# Shaping a nanobody against a PAS domain protein

The target is a PAS domain-containing protein from Methanomicrobiales.

Target sequence: METSVPPETDGVDAPALPLEALIDEMERIPEPSVFVLTGGLIAAVNPATARLAGIRVTGMTIAEVLERYGACRADGSRIIPADLPCARALRGEIVDQGERLELGLPDGSVYRALVTSTPVVVEGKVVAALSVLHDFDAYVWGLASSSPPDADGPAEGR

Starting nanobody, numbered sequentially along the chain: QVQLVETGGGSVQAGDSLTLSCAASERDLDDYLMGWYRQVPGKEREPVAALRVSTGRINYADSVEGRFTISRDNAKNTMYLRMSSLKPEDTAVYYCAAIDTSDYDDLKFYWGQGTQVTVSS

Here is the predicted structure of the unmutated complex.
Amino acid sequence: METSVPPETDGVDAPALPLEALIDEMERIPEPSVFVLTGGLIAAVNPATARLAGIRVTGMTIAEVLERYGACRADGSRIIPADLPCARALRGEIVDQGERLELGLPDGSVYRALVTSTPVVVEGKVVAALSVLHDFDAYVWGLASSSPPDADGPAEGR
Amino acid sequence: QVQLVETGGGSVQAGDSLTLSCAASERDLDDYLMGWYRQVPGKEREPVAALRVSTGRINYADSVEGRFTISRDNAKNTMYLRMSSLKPEDTAVYYCAAIDTSDYDDLKFYWGQGTQVTVSS
Repeated sequence: METSVPPETDGVDAPALPLEALIDEMERIPEPSVFVLTGGLIAAVNPATARLAGIRVTGMTIAEVLERYGACRADGSRIIPADLPCARALRGEIVDQGERLELGLPDGSVYRALVTSTPVVVEGKVVAALSVLHDFDAYVWGLASSSPPDADGPAEGR
Repeated sequence: QVQLVETGGGSVQAGDSLTLSCAASERDLDDYLMGWYRQVPGKEREPVAALRVSTGRINYADSVEGRFTISRDNAKNTMYLRMSSLKPEDTAVYYCAAIDTSDYDDLKFYWGQGTQVTVSS
């Protein structure tokens, strides 16, 4: 009978690196970003999200967050959890054109977001979604820079 | 309709400071972004700085952050751009803008006539 099993050397487990690397990349995004697993669990957020939310939202579901922050569409209409960009991305939809949502913040102000959401696919299966809440004001501010100086009409106001 | 009147442009030396002013005719601008853009002849107009009137939230272009300060005086309905540590690269026509964002699908842009800023080396 064999007398012992040699101790195993602890090593880096390579199969965990792709999701961990994506979360690390998200942490460097300057805009609020959220990593959501299948089932709607928020597994990670970046520092911008932590500042925006004012509380710890990791471990909450997207439905719980929707109820707490009162997300609505730009026209003021309600949005249900199943229609959230991250929920659609968990079903495989790429939301890359920026969906306009407004979030009620704890201080009573409104965060105006253009939300993109991308499925994370491992071995042909959607396992997560990455959502980025782009600043609507920064987006609008950038639109005027794309107006070329040779546009037909004069600028508004002259 | 929002009318915008810019003042404060001129010629200065590198390292100097200059303050631009933009007076707005409309007082109820709660749903507006207000800001400054600049344009060098033959190039695209580029954003400089903007603020959300209702919240005071500010955005700066990377090239001016730390040197330029945007602010607004609600009582005078006037927006300011304080430009410090000016460089020859800051030479441009500066435009004041007001952007009505009350309808996200129909943004309305209002522009001033522009004021020249020239920075000599």

Every structure and outcome here reflects a computed view of the interface, not a lab measurement.

## CDR3 and the patch around target R100

The first step is Y104W, in the binder's CDR3 loop. Think of it as a predicted upgrade to binding. The tyrosine lies against target A74, R100 and F136. Tryptophan keeps those neighbors and also reaches target L101 and R112, while binder T101 gains a hydrogen bond to that same arginine. The larger ring probably covers this patch more fully. Y104W is carried into the parent sequence, the best design so far, on which each new step is made.

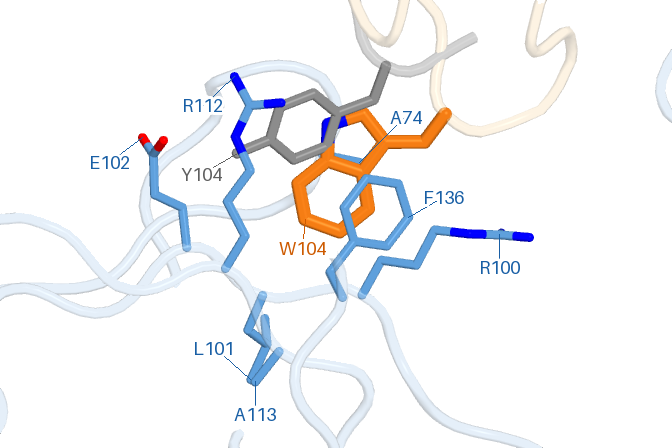
Y104W beside target A74, R100, L101, R112 and F136, with the old side chain gray, the new one orange and target residues blue. Each close-up shows one of several predicted models, with close polar atoms joined by dashes; the discussion ignores those that don't recur across predictions.

After D105Y and F109Y, both in CDR3, the binder is predicted to hold on about as tightly as the parent sequence does. Binder position 105 trades a salt bridge with target R100 for a ring resting against it. Binder position 109 gives up target A144 and A155, including a backbone hydrogen bond to the latter, and bonds to the backbone of target V140 instead. These trades may balance, and neither mutation is kept.

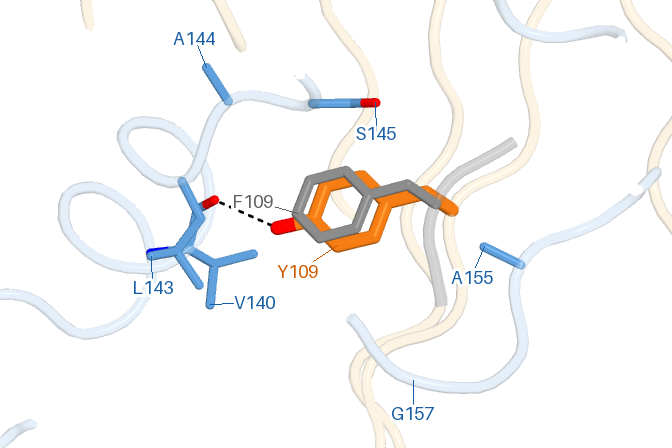
F109Y with target V140, A144 and A155.

## The CDRs around target D135 to V140

Introduced into the parent sequence, R52W in CDR2 produces a large loss in predicted binding. The arginine forms a salt bridge with target D137, despite sitting near the positive charge of target R112. With tryptophan, the binder cannot be placed reliably, so there are no new contacts to read. Lost charge pairing and added bulk are both plausible causes.

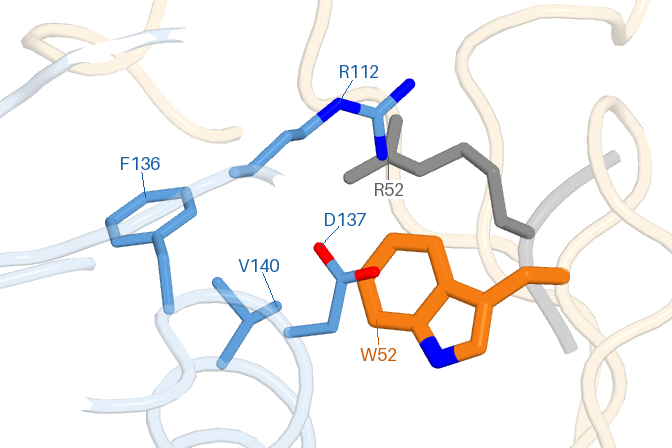
R52W with target R112, F136, D137 and V140.

The next step pairs D31G in CDR1 with D105Y. Think of it as neutral for predicted binding. Binder D31 only grazes target R112, and glycine makes no lasting contact. Binder Y105 again leans on target R100 in place of the salt bridge. Elsewhere, binder W111 meets target G153, and binder R57 loses its salt bridge to target D135. The parent sequence stays as it is.

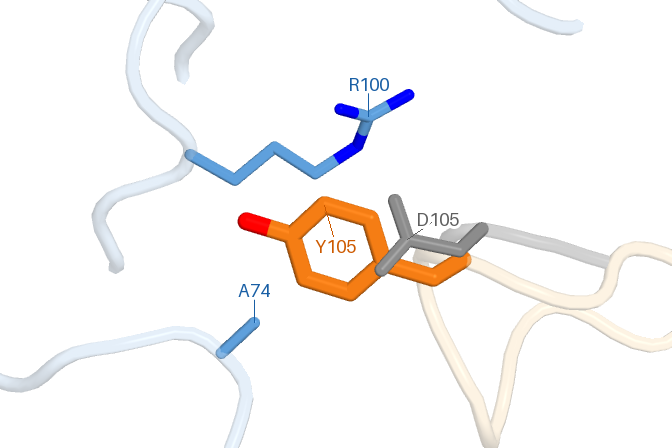
D105Y with target A74 and R100.

After N59Q in CDR2, the modelled grip is about as tight as that of the parent sequence. The longer amide still touches target W141 and adds target A138, while binder R57 slips off target Y111. The extra reach seems to bring no net benefit, so the asparagine stays.

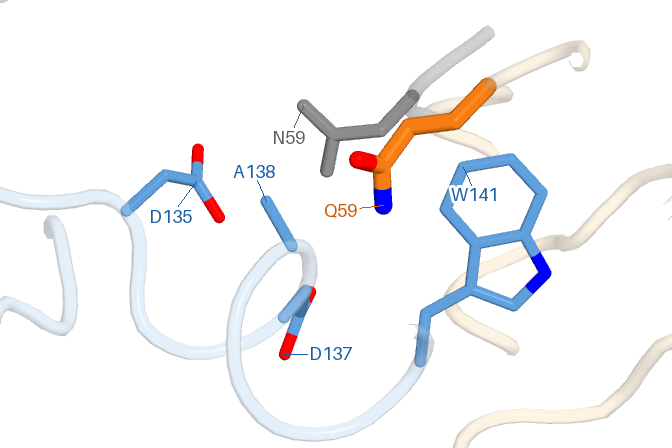
N59Q with target D135, A138 and W141.

Introduced together, the CDR3 mutations L107I and F109L produce no net change in predicted binding. Binder I107 still meets target V140, and binder L109 keeps target A144 but lets go of A155. Binder Y37 gains target S145, while binder L33, I99 and T101 shed contacts. Similar hydrophobic side chains appear tolerable in this pose, but neither is carried forward.

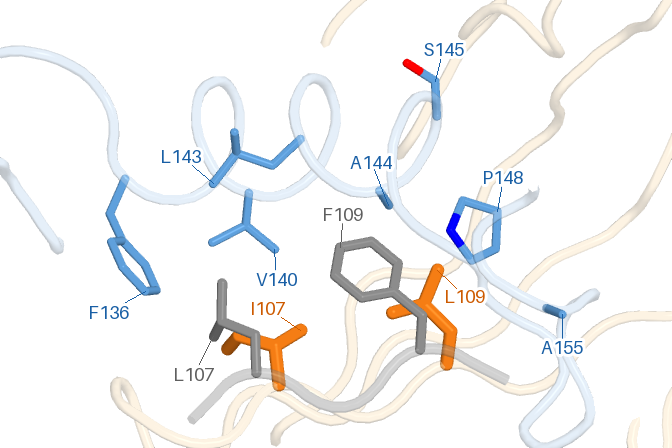
L107I and F109L with target V140, A144 and A155.

Next come R52K and R57S, both in CDR2. Think of the pair as a predicted downgrade. Lysine preserves the salt bridge with target D137, but serine loses the hold that binder R57 has on target Y111 and D135. That makes the shortened side chain at 57 the likelier cause, although this step cannot separate the mutations.

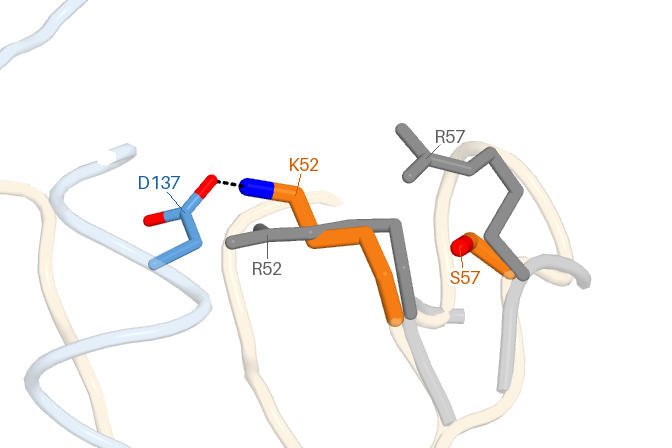
R52K and R57S near target D137, with the old binder laid onto the new pose.

After L33E in CDR1 and the reversion W104Y in CDR3, the binder is expected to hold on far more loosely than the parent sequence does. Binder L33 nestles against target D137, V140 and W141, and the variant has no dependable pose. Glutamate would put a negative charge beside an aspartate and hydrophobic side chains, a likely mismatch, but the smaller ring at binder position 104 may share the blame.

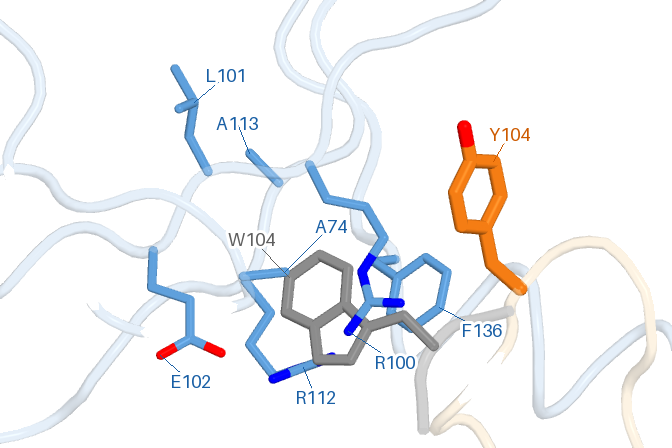
W104Y with target A74, R100, L101, R112 and F136.

Made in the parent sequence, L33P and D105E produce a large drop in computed binding. Again the prediction settles on no trustworthy arrangement. Glutamate retains the charge that pairs with target R100, so suspicion falls on proline, which removes the leucine's reach toward target V140 and W141 and constrains the backbone. That remains an inference, since neither mutation is tried alone.

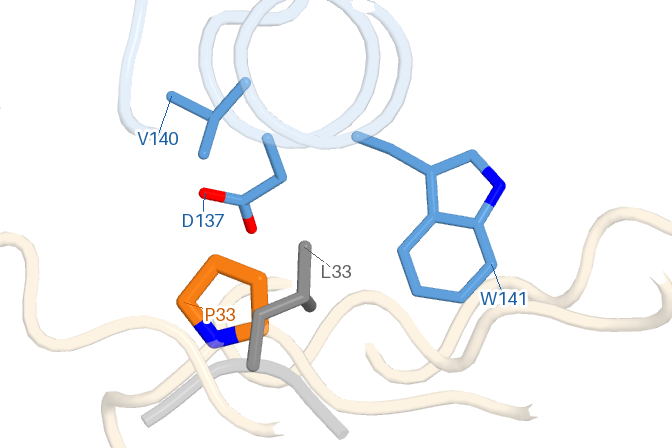
L33P with target D137, V140 and W141.

Back in CDR2, think of R52L as a downgrade to predicted binding. Leucine touches target R112 without the nearby like charge, and binder W104 picks up target L114, but the salt bridge with target D137 disappears. Together with R52W, this suggests that pairing with the aspartate matters more than relieving repulsion. Binder R52 stays.

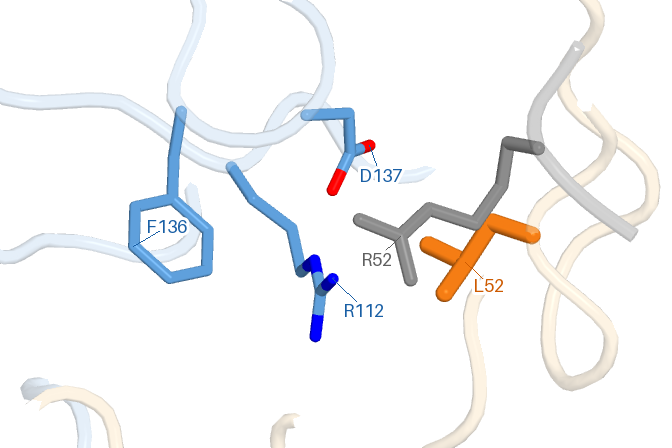
R52L with target R112, F136 and D137.

## Binder position 109 and the framework face

After D30G in CDR1 and F109Y in CDR3, the binder is predicted to hold on more tightly than the parent sequence does. Binder position 30 has no stable contact before or after. The tyrosine at 109 lies against target P154, where phenylalanine meets A144 and A155, and the whole pose shifts.

In the binder's framework, W36 gains a backbone hydrogen bond to target W141, and P47 settles against target G142 and L143. These gains seem to outweigh the losses, which include the salt bridge from binder R57 to target D135. Both mutations join the parent sequence, though this step alone cannot divide the credit.

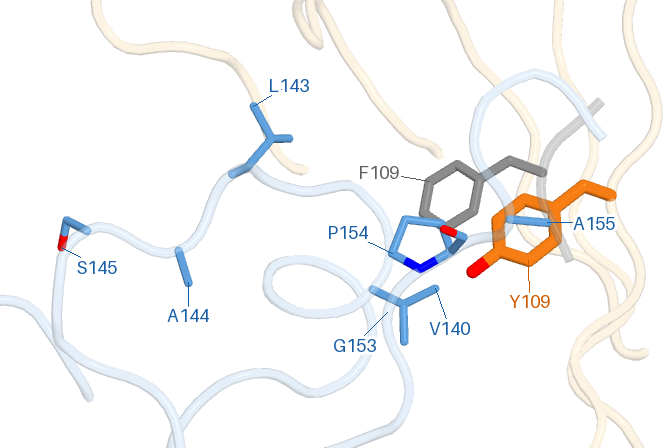
F109Y with target A144, P154 and A155.

Introduced into this new parent sequence, Y109E produces a loss in modelled binding. Glutamate leaves target P154 and only brushes target A144. The pose moves, with binder Y37 and P47 meeting target S145, and the newly gained framework contacts to target W141, G142 and L143 vanish. A flexible, charged side chain seems a poor substitute for tyrosine here.

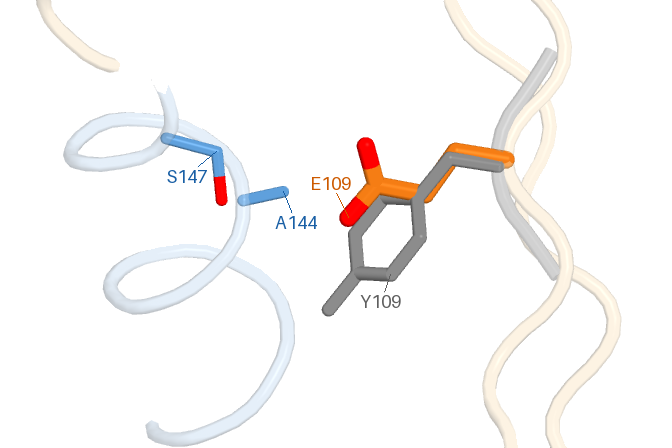
Y109E near target A144 and S147, with the old binder laid onto the new pose.

Think of the reversion Y109F, which removes just a hydroxyl group, as a predicted downgrade. Phenylalanine returns to target A144, the pose shifts, and the same framework contacts go. With binder G30 in place, then, the tyrosine itself matters. It may favor the pose that engages the framework, although no hydrogen bond from its hydroxyl to the target explains why.

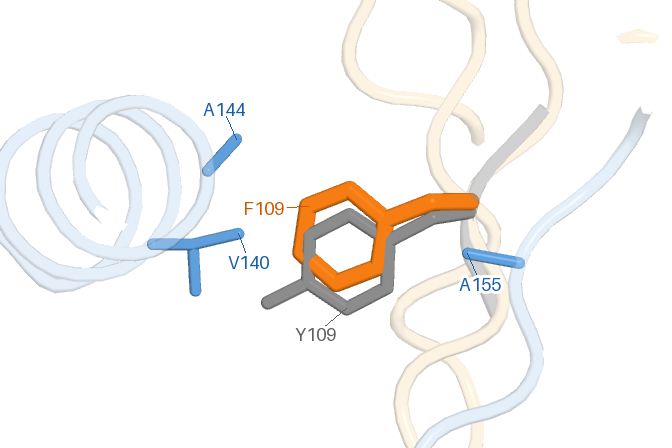
Y109F near target V140, A144 and A155, with the old binder laid onto the new pose.

## The target strands around Y111 and R112

After R57D in CDR2, the computed hold is looser than that of the parent sequence. In the current pose, the arginine lies along target Y111 and hydrogen-bonds to the backbone of target V110. Aspartate, short and unable to donate that bond, loses touch. Target R112 also loses its salt bridge with binder D31 and its hydrogen bonds with binder T101, suggesting that the long arginine steadies neighboring loops on this strand.

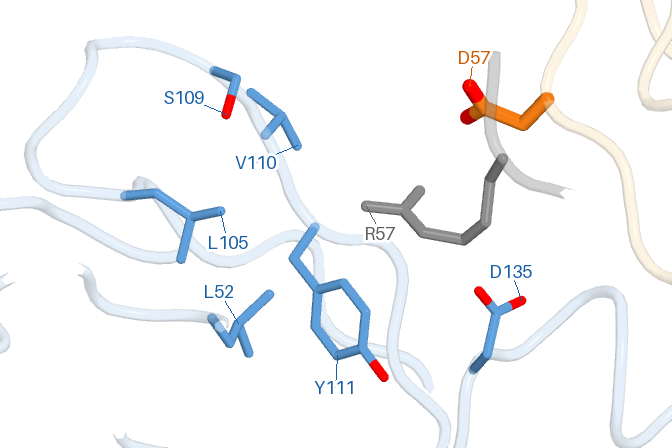
R57D with target V110, Y111 and D135.

Introduced together, the reversions W104Y and Y109F produce a large loss in predicted binding. Binder position 104 loses target L101 and a backbone hydrogen bond to target R100. Binder position 109 moves from target P154 to A144, and the framework again gives up its newer contacts. The drop is larger than for Y109F alone, consistent with both aromatic residues contributing.

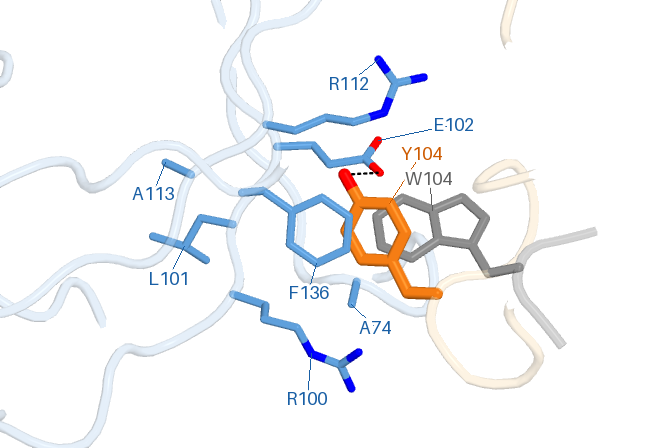
W104Y with target R100, L101, R112 and F136.

## The pocket around target W141

Think of A50V, in CDR2, as an upgrade to predicted binding. Both alanine and valine touch target W141, and valine's extra methyl groups plausibly fill the space beside the ring more snugly. Binder N59 also gains a hydrogen bond to target D135. The gain comes even though binder W104 loses its backbone bond to target R100 and binder Y109 leaves target P154, so that proline contact seems dispensable. A50V enters the parent sequence.

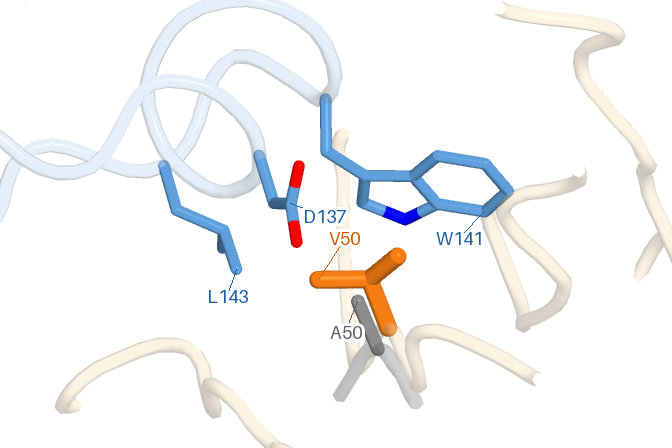
A50V with target D137, W141 and L143.

After L107P in CDR3, the binder is expected to hold on more loosely than the parent sequence does. Proline still touches target V140, but the pose shifts. Despite some new contacts elsewhere, target W141 loses binder L33 and its bond to the backbone of binder W36, and binder P47 leaves target G142. Proline's rigid backbone may reshape the loop enough to unsettle the pocket, and the leucine stays.

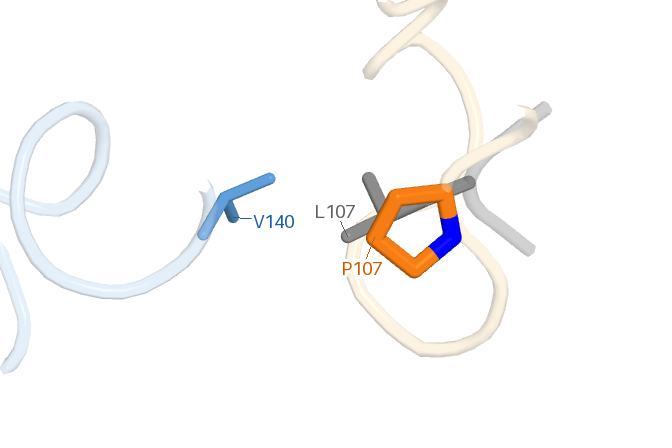
L107P near target V140, with the old binder laid onto the new pose.

Introduced into the parent sequence, V50I in CDR2 and I99F in CDR3 produce a large loss in modelled binding. Both original side chains line the pocket for target W141. Binder I50 still touches it, but binder F99 lies against target V140 and A144 instead. The pose shifts, and binder L33 and W36 again lose their hold on the tryptophan. The pocket may be overfilled, though either mutation could be responsible.

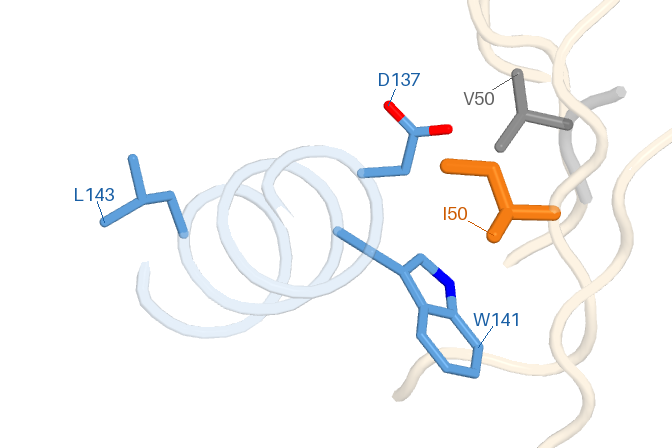
V50I with target D137, W141 and L143.

## What this target wants from a binder

The best design carries D30G, A50V, Y104W and F109Y. Its predicted binding is far better than that of the starting nanobody, and its interface is modelled with moderate confidence.

Final sequence: QVQLVETGGGSVQAGDSLTLSCAASERDLGDYLMGWYRQVPGKEREPVAVLRVSTGRINYADSVEGRFTISRDNAKNTMYLRMSSLKPEDTAVYYCAAIDTSDWDDLKYYWGQGTQVTVSS

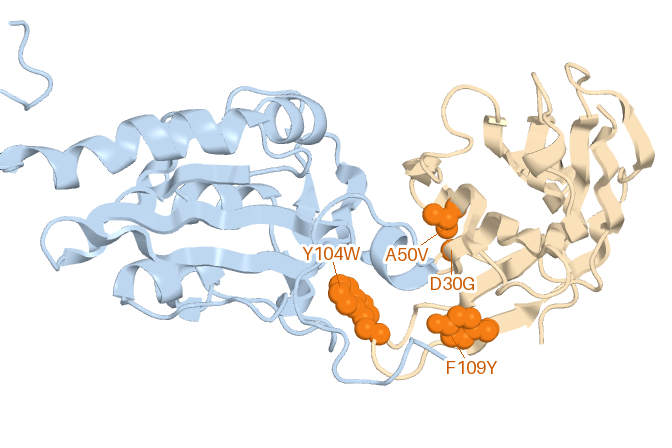
The whole final complex, with the target pale blue, the binder pale orange and side chains that differ from the start as orange spheres.

The predictions favor a snug, largely hydrophobic pocket for target W141, lined by binder L33, Y37, P47, V50, A97 and I99, with backbone hydrogen bonds from binder W36 and A49. Valine suits position 50 better than alanine does. Alongside binder G30, tyrosine is preferred at 109, apparently through its influence on the pose, since it has no steady target contact in the final design.

Around that pocket, they favor tryptophan at binder position 104, spread over target R100, L101, R112 and F136, and an aliphatic side chain such as leucine at 107, against target V140. In CDR2, they favor a positive charge at 52 for target D137 and a long arginine at 57 for target V110 and Y111. Binder positions 31, 59 and 105 look more forgiving, at least in the earlier pose.

The predictions argue against hydrophobic replacements at binder position 52, short side chains at 57 and proline at 107. On the less direct evidence of paired mutations, they also discourage glutamate or proline at 33, and enlarging 50 and 99 together.